The target was a carbohydrate-binding domain-containing protein from Eubacteriales, possibly a single domain of it.

Target sequence: MAATEIKLQKVELNKGLTLSAAAALDQTDGAYVDFTGQDTKTVIILSGSGEATIKAGTGIQGVSDMTVTASANGTAVELDSGAFKITTGEHKGKVHITGASTIKVQAILLV

Starting nanobody, numbered sequentially along the chain: QVQLQESGGGLVQAGGSLRLSCAASGRTDSILIMAWFRQTPGKEREFVAAIILVIDHPLYADSVKGRLTISRGNAKNTVSLQMNVLKPDDTAVYYCAAQTFDSATGFDYWGQGTQVTVSS

Predicted structure:
Amino acid sequence: MAATEIKLQKVELNKGLTLSAAAALDQTDGAYVDFTGQDTKTVIILSGSGEATIKAGTGIQGVSDMTVTASANGTAVELDSGAFKITTGEHKGKVHITGASTIKVQAILLV
Amino acid sequence: QVQLQESGGGLVQAGGSLRLSCAASGRTDSILIMAWFRQTPGKEREFVAAIILVIDHPLYADSVKGRLTISRGNAKNTVSLQMNVLKPDDTAVYYCAAQTFDSATGFDYWGQGTQVTVSS
């Protein structure tokens, strides 16, 4: 089973925001949200139900995993992605989210 | 299924103000974004403003920035568009639209529109 890959969806000026459908977490491997090159103005939205874990990144000591409860209306999490971003390897620049496949994820880059 | 109903349109003199409202019903817990578009006859619909509901974050077209304000309304599942310093160029049918978490390609739900006419 492979983790779900989530791309940031940028706000387009004068056209509003069009989002792809929310994607479910893989029940074993979760999802990786690609924050490559982006540290601020990002929002993760967790919909559906269940508790998600946003894994602490590898670049800043003293940061712990964050637990977030998904909700039908969506739960928004604004991250300082540097604290939660993976810094080396295959998933460099990504944030790892784990939890049940009843949780769906979208990511938005605000400008 | 989401249903959208606009209200608040009308005739106003240039420089005046109007407040549009859009009420959502049906599966309103699935709504991620509510937006306003406008259209004049013979032209394509034009984005005006949107609000990402979960974070209460407004977005505006450059042509209306500073004059129009989108916000959540007082009633549940309602958004408002406060329109100030109106110009004849703002004359259009204003449509409320919604995008849900499950929408594949953007705004799948549309109201029937409300006419705004700005006289010189």
């Amino acid at each position: 089973m492979a983790a779900t890959e989530i791309k940031l969806q940028k706000v387009e000026l004068n056209k509003g925001l069009t989002l792809s459908a929310a994607a479910a977490l893989d029940q074993t491997d979760g999802a990786y949200v690609d924050f490559t090159g982006q540290d601020t103005k990002t929002v993760i939205i967790l919909s559906g139900s269940g508790e998600a874990t946003i894994k602490a990144g590898t670049g800043i000591q003293g940061v712990s995993d964050m637990t977030v409860t998904a909700s039908a209306n969506g739960t928004a999490v604004e991250l300082d992605s540097g604290a939660f971003k993976i810094t080396t390897g295959e998933h460099k620049g990504k944030v790892h989210i784990t939890g049940a496949s009843t949780i769906k994820v979208q990511a938005i880059l605000l400008v | 299924q989401v249903q959208l109903q606009e209200s608040g349109g009308g005739l106003v003199q240039a420089g005046g103000s109007l407040r549009l409202s859009c009420a959502a019903s049906g599966r309103t817990d699935s709504i991620l974004i509510m937006a306003w578009f406008r259209q004049t006859p013979g032209k394509e619909r034009e984005f005006v403003a949107a609000i990402i509901l979960v974070i209460d974050h407004p977005l505006y077209a450059d042509s209306v920035k500073g004059r129009l304000t989108i916000s959540r309304g007082n009633a549940k599942n309602t958004v408002s568009l406060q329109m100030n310093v109106l110009k004849p160029d703002d004359t259009a049918v204003y449509y409320c639209a919604a995008q849900t978490f499950d929408s594949a390609t953007g705004f799948d739900y549309w109201g029937q529109g409300t006419q705004v006419t700005v006289s010189s």

All structures and binding effects described here were predicted by computation rather than measured in the laboratory.

The first mutant, with proline in place of Phe101 and glycine in place of Ala104 in the binder's CDR3, was marked down in predicted affinity. Phe101 had packed against target Ile45, Ser47, Asn73 and Gly74 and shared a backbone hydrogen bond with Ala22, whereas Ala104 had no steady contact. The mutant could not be placed reliably. Proline lacks an amide hydrogen and glycine loosens a loop, so either might have been responsible.

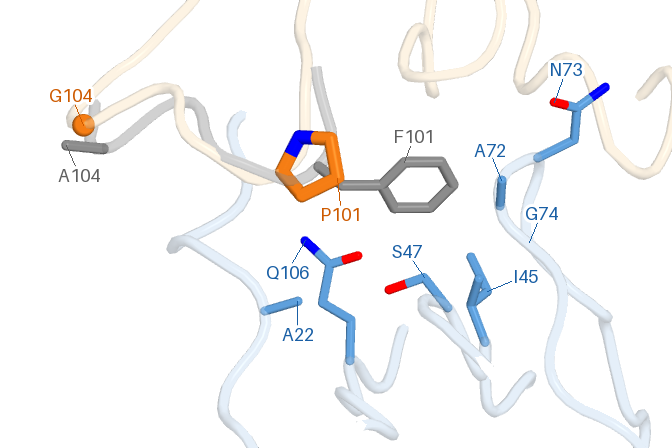
Proline at 101 and glycine at 104, laid onto the parent's pose near target Ala22, Ile45 and Asn73, with old side chains gray, new ones orange and target residues blue. The close-ups each come from a single predicted structure, whose polar contacts are dashed; the discussion ignores those that don't recur across predictions.

The predicted verdict on tyrosine in place of Phe107, in CDR3, was greatly improved binding. Phenylalanine had only grazed target Leu17, but tyrosine hydrogen-bonded to its backbone. Binder Gln99 also gained a bond to that backbone while losing its packing on Leu19. The added hydroxyl probably helped by satisfying an exposed main-chain group. This mutant became the parent sequence.

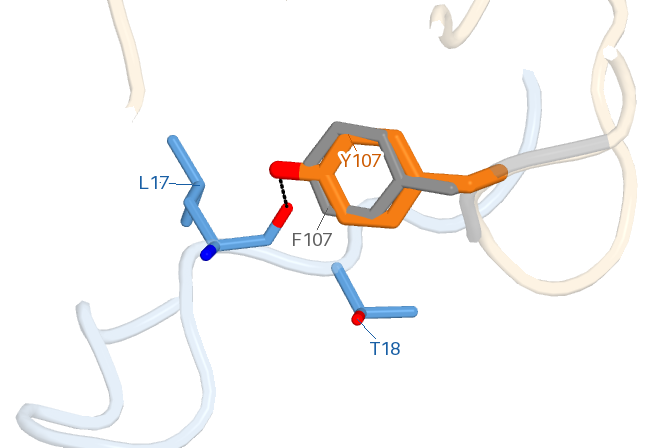
Tyrosine in place of Phe107, beside target Leu17 and Thr18.

With leucine in place of Phe101 in the binder, predicted binding worsened sharply. No dependable pose emerged, which suggested that in this parent sequence the smaller side chain could not replace the ring's packing around target Ile45 and Gly74.

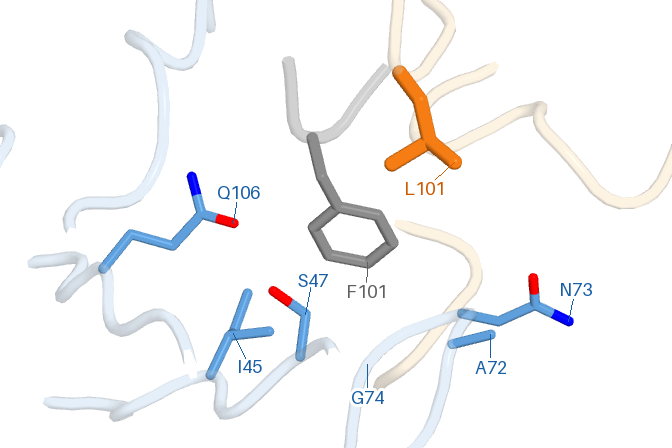
Leucine in place of Phe101, near target Ile45, Ser47 and Gly74.

Histidine in place of Phe101, with serine in place of Gly106 in CDR3, sent predicted affinity down. Histidine kept the contacts with target Ala22 and Ser47 and hydrogen-bonded to Gln106 and the Asn73 backbone, but no longer packed on Ile45 or Gly74. Binder Ser106 lost glycine's faint contact with target Thr18 and Leu19, while Tyr107 gained packing on Leu17. The new polar bonds may not have repaid the lost nonpolar contact, although the serine could also have contributed.

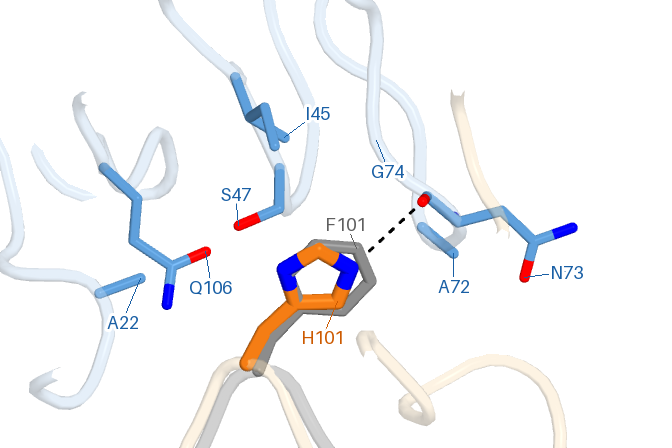
Histidine in place of Phe101, near target Ala22, Asn73 and Gln106.

The computed verdict on glutamate in place of both Asp102 and Tyr107 was greatly reduced binding. Asp102 had formed a salt bridge with target Lys104, and Tyr107 had bonded to the Leu17 backbone. The mutant had no reliable pose. Glutamate preserved the charge at 102 but changed the chemistry at 107 entirely, making the latter the likelier cause.

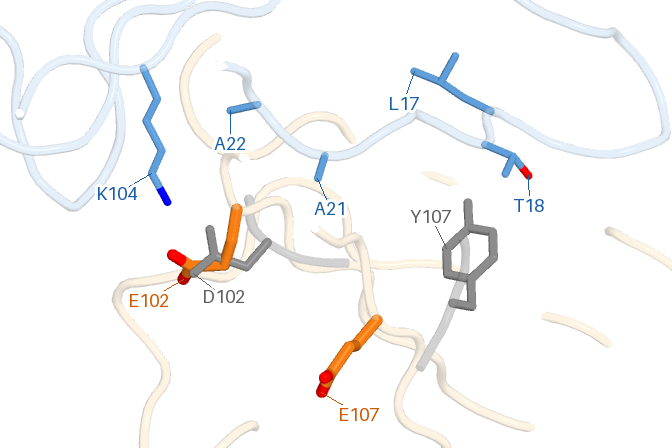
Glutamates at 102 and 107, laid onto the parent's pose near target Lys104 and Leu17.

With glutamate in place of Asp29 in CDR1 and phenylalanine in place of Ile55 in CDR2, modelled binding became much worse. Asp29 had only brushed target Ala72 and Asn73, whereas Ile55 had rested on Val43 and Leu110. The mutant's placement was uncertain. A ring may have been too bulky for that hydrophobic patch, but its effect was not isolated.

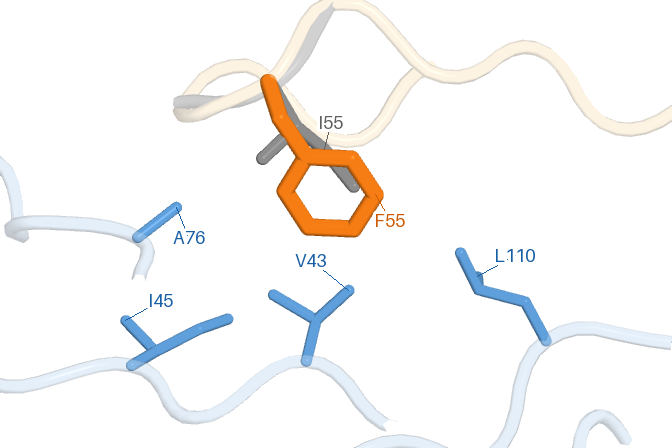
Phenylalanine in place of Ile55, near target Val43 and Leu110.

Predicted affinity went down with methionine in place of Ile33 in CDR1 and isoleucine in place of Val54 in CDR2. Methionine kept the packing on target Leu17 but lost Leu19, and isoleucine kept Ile45, Gly74 and Ala76 but lost Thr75. Binder Leu59 also slipped off Leu17. Both substitutions were hydrophobic, so shape probably mattered as well as polarity.

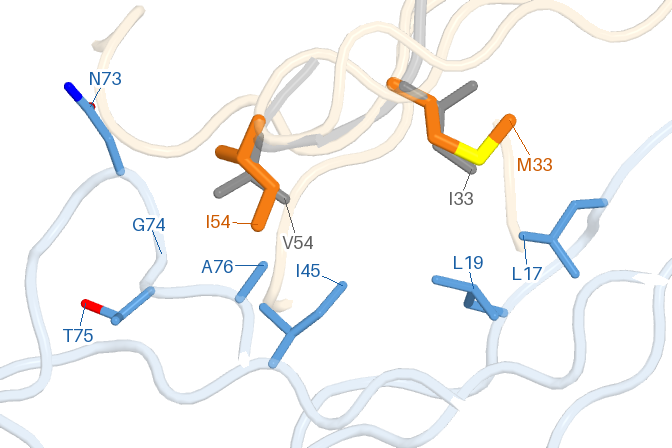
Methionine at 33 and isoleucine at 54, near target Leu17, Leu19, Ile45 and Ala76.

The verdict on valine in place of Ser103, in CDR3, was reduced binding in the model. Serine's backbone had hydrogen-bonded to that of target Ala21. Valine scarcely reached it, and the neighboring salt bridge from binder Asp102 to target Lys104 disappeared. A branched side chain may have shifted the loop enough to break these interactions.

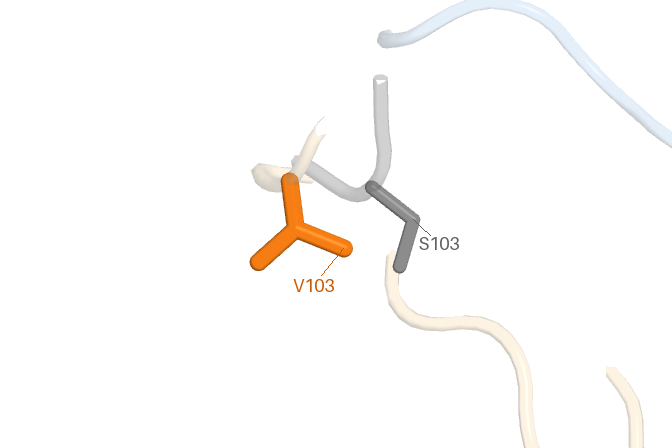
Valine in place of Ser103, with no target residue near enough to be drawn.

With glutamate in place of Asp29 and aspartate in place of Val54, the binder's predicted binding deteriorated greatly. The model gave no trustworthy pose. Asp29 had been peripheral, but Val54 had packed on target Ile45, Gly74, Thr75 and Ala76. Burying a carboxylate on that largely nonpolar surface was a plausible cost, though the glutamate could not be excluded.

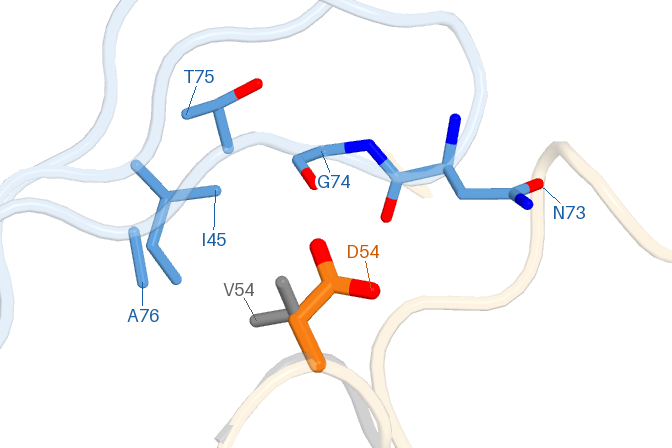
Aspartate in place of Val54, laid onto the parent's pose near target Ile45, Gly74 and Ala76.

Asparagine in place of Asp29 left predicted affinity essentially flat. Either residue made only glancing contact with target Ala72 and Asn73, so the charge there seemed to matter little. The parent sequence was retained.

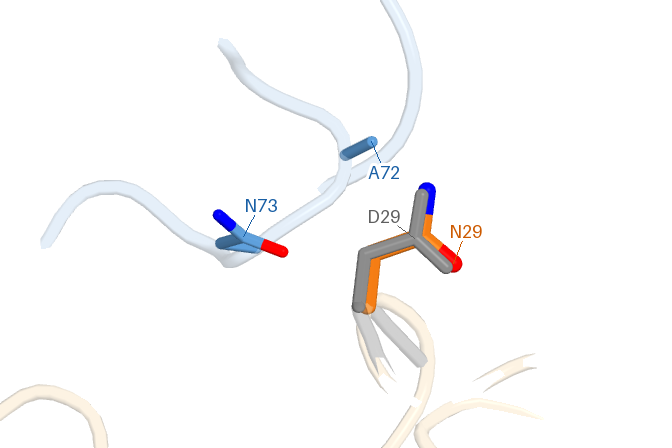
Asparagine in place of Asp29, beside target Ala72 and Asn73.

The predicted verdict on glycine in place of Ser30 in CDR1, with tyrosine in place of His57 in CDR2, was improved binding. Serine had made no steady contact, whereas glycine's backbone hydrogen-bonded to target Asn73. Tyrosine kept histidine's packing on Leu110 and added a bond to the Val111 backbone, although binder Val54 lost contact with Ala76. Glycine's flexibility, tyrosine's longer reach or both could have helped. The pair was carried into the parent sequence.

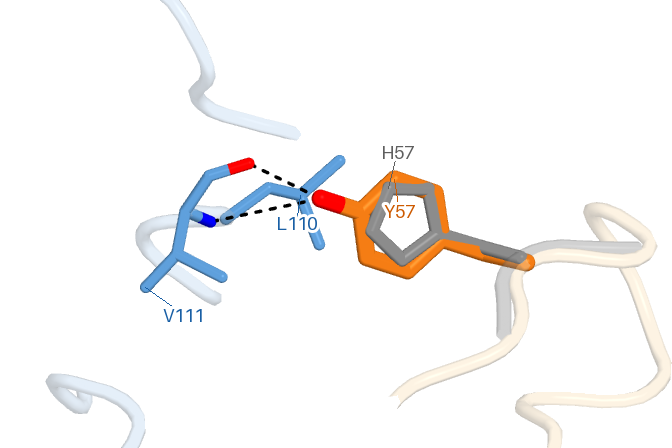
Tyrosine in place of His57, beside target Leu110 and Val111.

With isoleucine in place of Leu32 in CDR1 and proline in place of Ile55, computed binding worsened greatly. Isoleucine kept the packing on target Leu19 and added Ile45, but proline left Val43 and Leu110 for Glu78. Binder Val54 came off Ile45 and Gly74, and Gly30 lost its bond to Asn73. New contacts from binder Ile52 to target Ile108 and from Phe101 to Gln106 evidently did not compensate. Proline may have distorted CDR2.

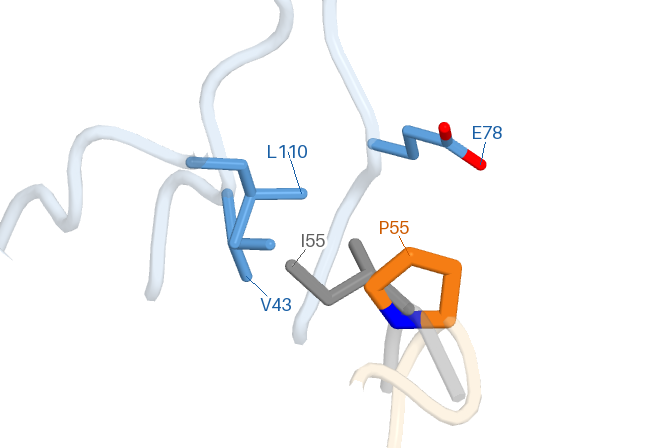
Proline in place of Ile55, with the old binder laid onto the new pose near target Val43, Glu78 and Leu110.

Leucine in place of both Gly30 and Gln99, in CDR1 and CDR3 respectively, sent predicted affinity far down. Position 30 lost its bond to target Asn73. Gln99 had hydrogen-bonded to the backbones of target Leu17 and Leu19, which a hydrocarbon side chain cannot do, and Leu99 only skimmed that loop. Either loss could have contributed.

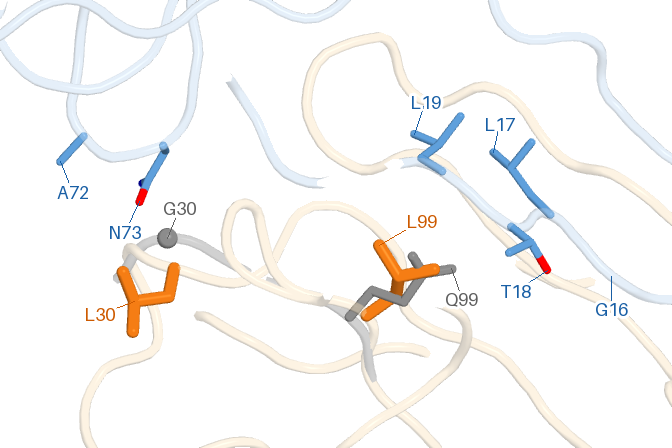
Leucines at 30 and 99, near target Asn73, Leu17 and Leu19.

The modelled verdict on glutamate in place of Tyr107, this time alone, was greatly reduced binding. In this parent sequence, tyrosine had packed on target Gly16 and bonded to its backbone. The mutant had no reliable pose. A charged carboxylate, unable to donate a hydrogen bond, was probably a poor substitute for the ring and hydroxyl.

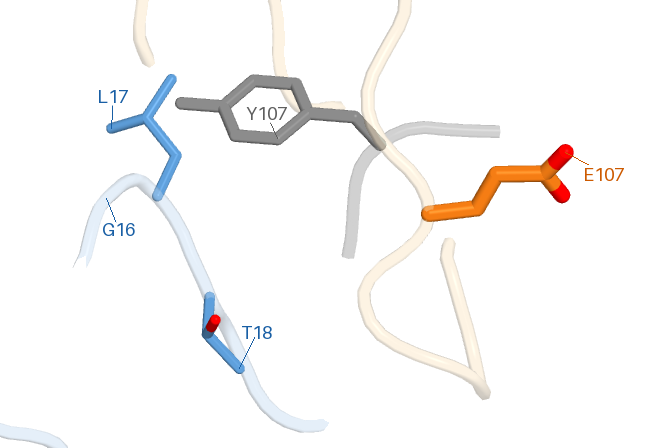
Glutamate in place of Tyr107, near target Gly16, Leu17 and Thr18.

With serine in place of Tyr57 and serine in place of Thr105 in CDR3, predicted binding worsened. Ser57 lost the contacts with target Leu110 and Val111, while position 105 still only brushed Thr18. Binder Val54 gained packing on Thr75 and Ala76. Serine's short reach at 57 was the likelier explanation.

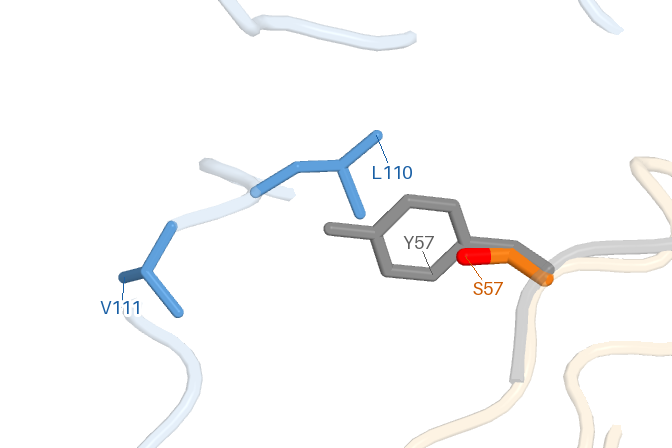
Serine in place of Tyr57, near target Leu110 and Val111.

Alanine in place of Leu32, with leucine in place of Phe101, sent predicted affinity up. Alanine retained only a trace of the packing on target Leu19. Leu101 kept the contacts with Ala22 and Asn73, gave up Ile45, Ser47 and Gly74, and gained a hydrogen bond from its backbone to Gln106. Binder Val54 traded target Gly74 for Ala76, Leu59 traded Leu17 for Gly16, and Gln99 packed on Thr18. The contacts did not clearly explain the gain. Since Leu101 had fared badly earlier, its effect apparently depended on Ala32, or on the Gly30 and Tyr57 acquired since. Both substitutions were kept.

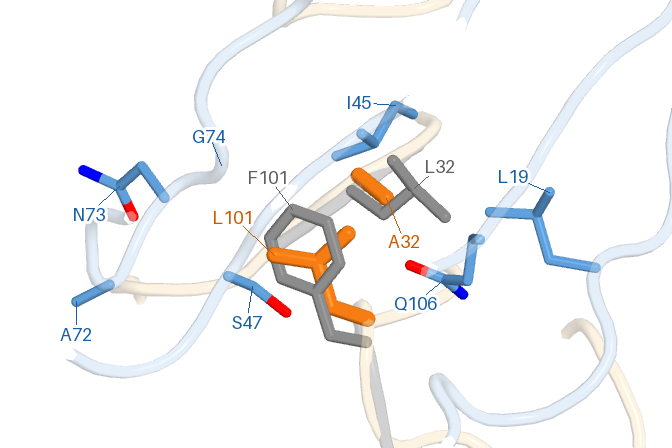
Alanine at 32 and leucine at 101, near target Leu19, Asn73 and Gln106.

This mutant, carrying Gly30, Ala32, Tyr57, Leu101 and Tyr107, was the best overall. It was predicted to bind far better than the starting nanobody, with moderate confidence in the modelled interface.

Final sequence: QVQLQESGGGLVQAGGSLRLSCAASGRTDGIAIMAWFRQTPGKEREFVAAIILVIDYPLYADSVKGRLTISRGNAKNTVSLQMNVLKPDDTAVYYCAAQTLDSATGYDYWGQGTQVTVSS

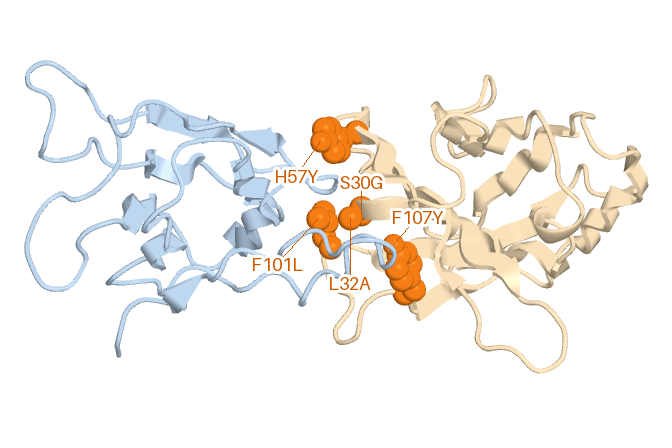
The final complex, with the target pale blue, the binder pale orange and the side chains that differ from the start as orange spheres.

Overall, the predictions favored a binder that hydrogen-bonded to the target's exposed backbone. Tyrosine at 107 and glutamine at 99 addressed the loop around target Leu17 and Leu19. The main chain at binder positions 101 and 103 paired with target Ala22 and Ala21, with serine preferred at 103, and Asp102 met target Lys104. Tyrosine at 57 and glycine at 30, favored as a pair, reached target Val111 and Asn73.

The models also favored closely fitting hydrophobic side chains: Ile33 on target Leu17 and Leu19, Val54 on Ile45 and Ala76, and Ile55 on Val43 and Leu110. Binder Phe47, Ile52, Leu59 and Asp62 contacted the stretch from target Val11 to Leu17 but were never varied. Position 101 suited phenylalanine or, in the final context with Ala32, leucine. The predictions argued most directly against glutamate at 107 and valine at 103. Because they were tested only in pairs, aspartate at 54, phenylalanine or proline at 55, serine at 57, leucine at 30 or 99, and proline or histidine at 101 were disfavored with less certainty.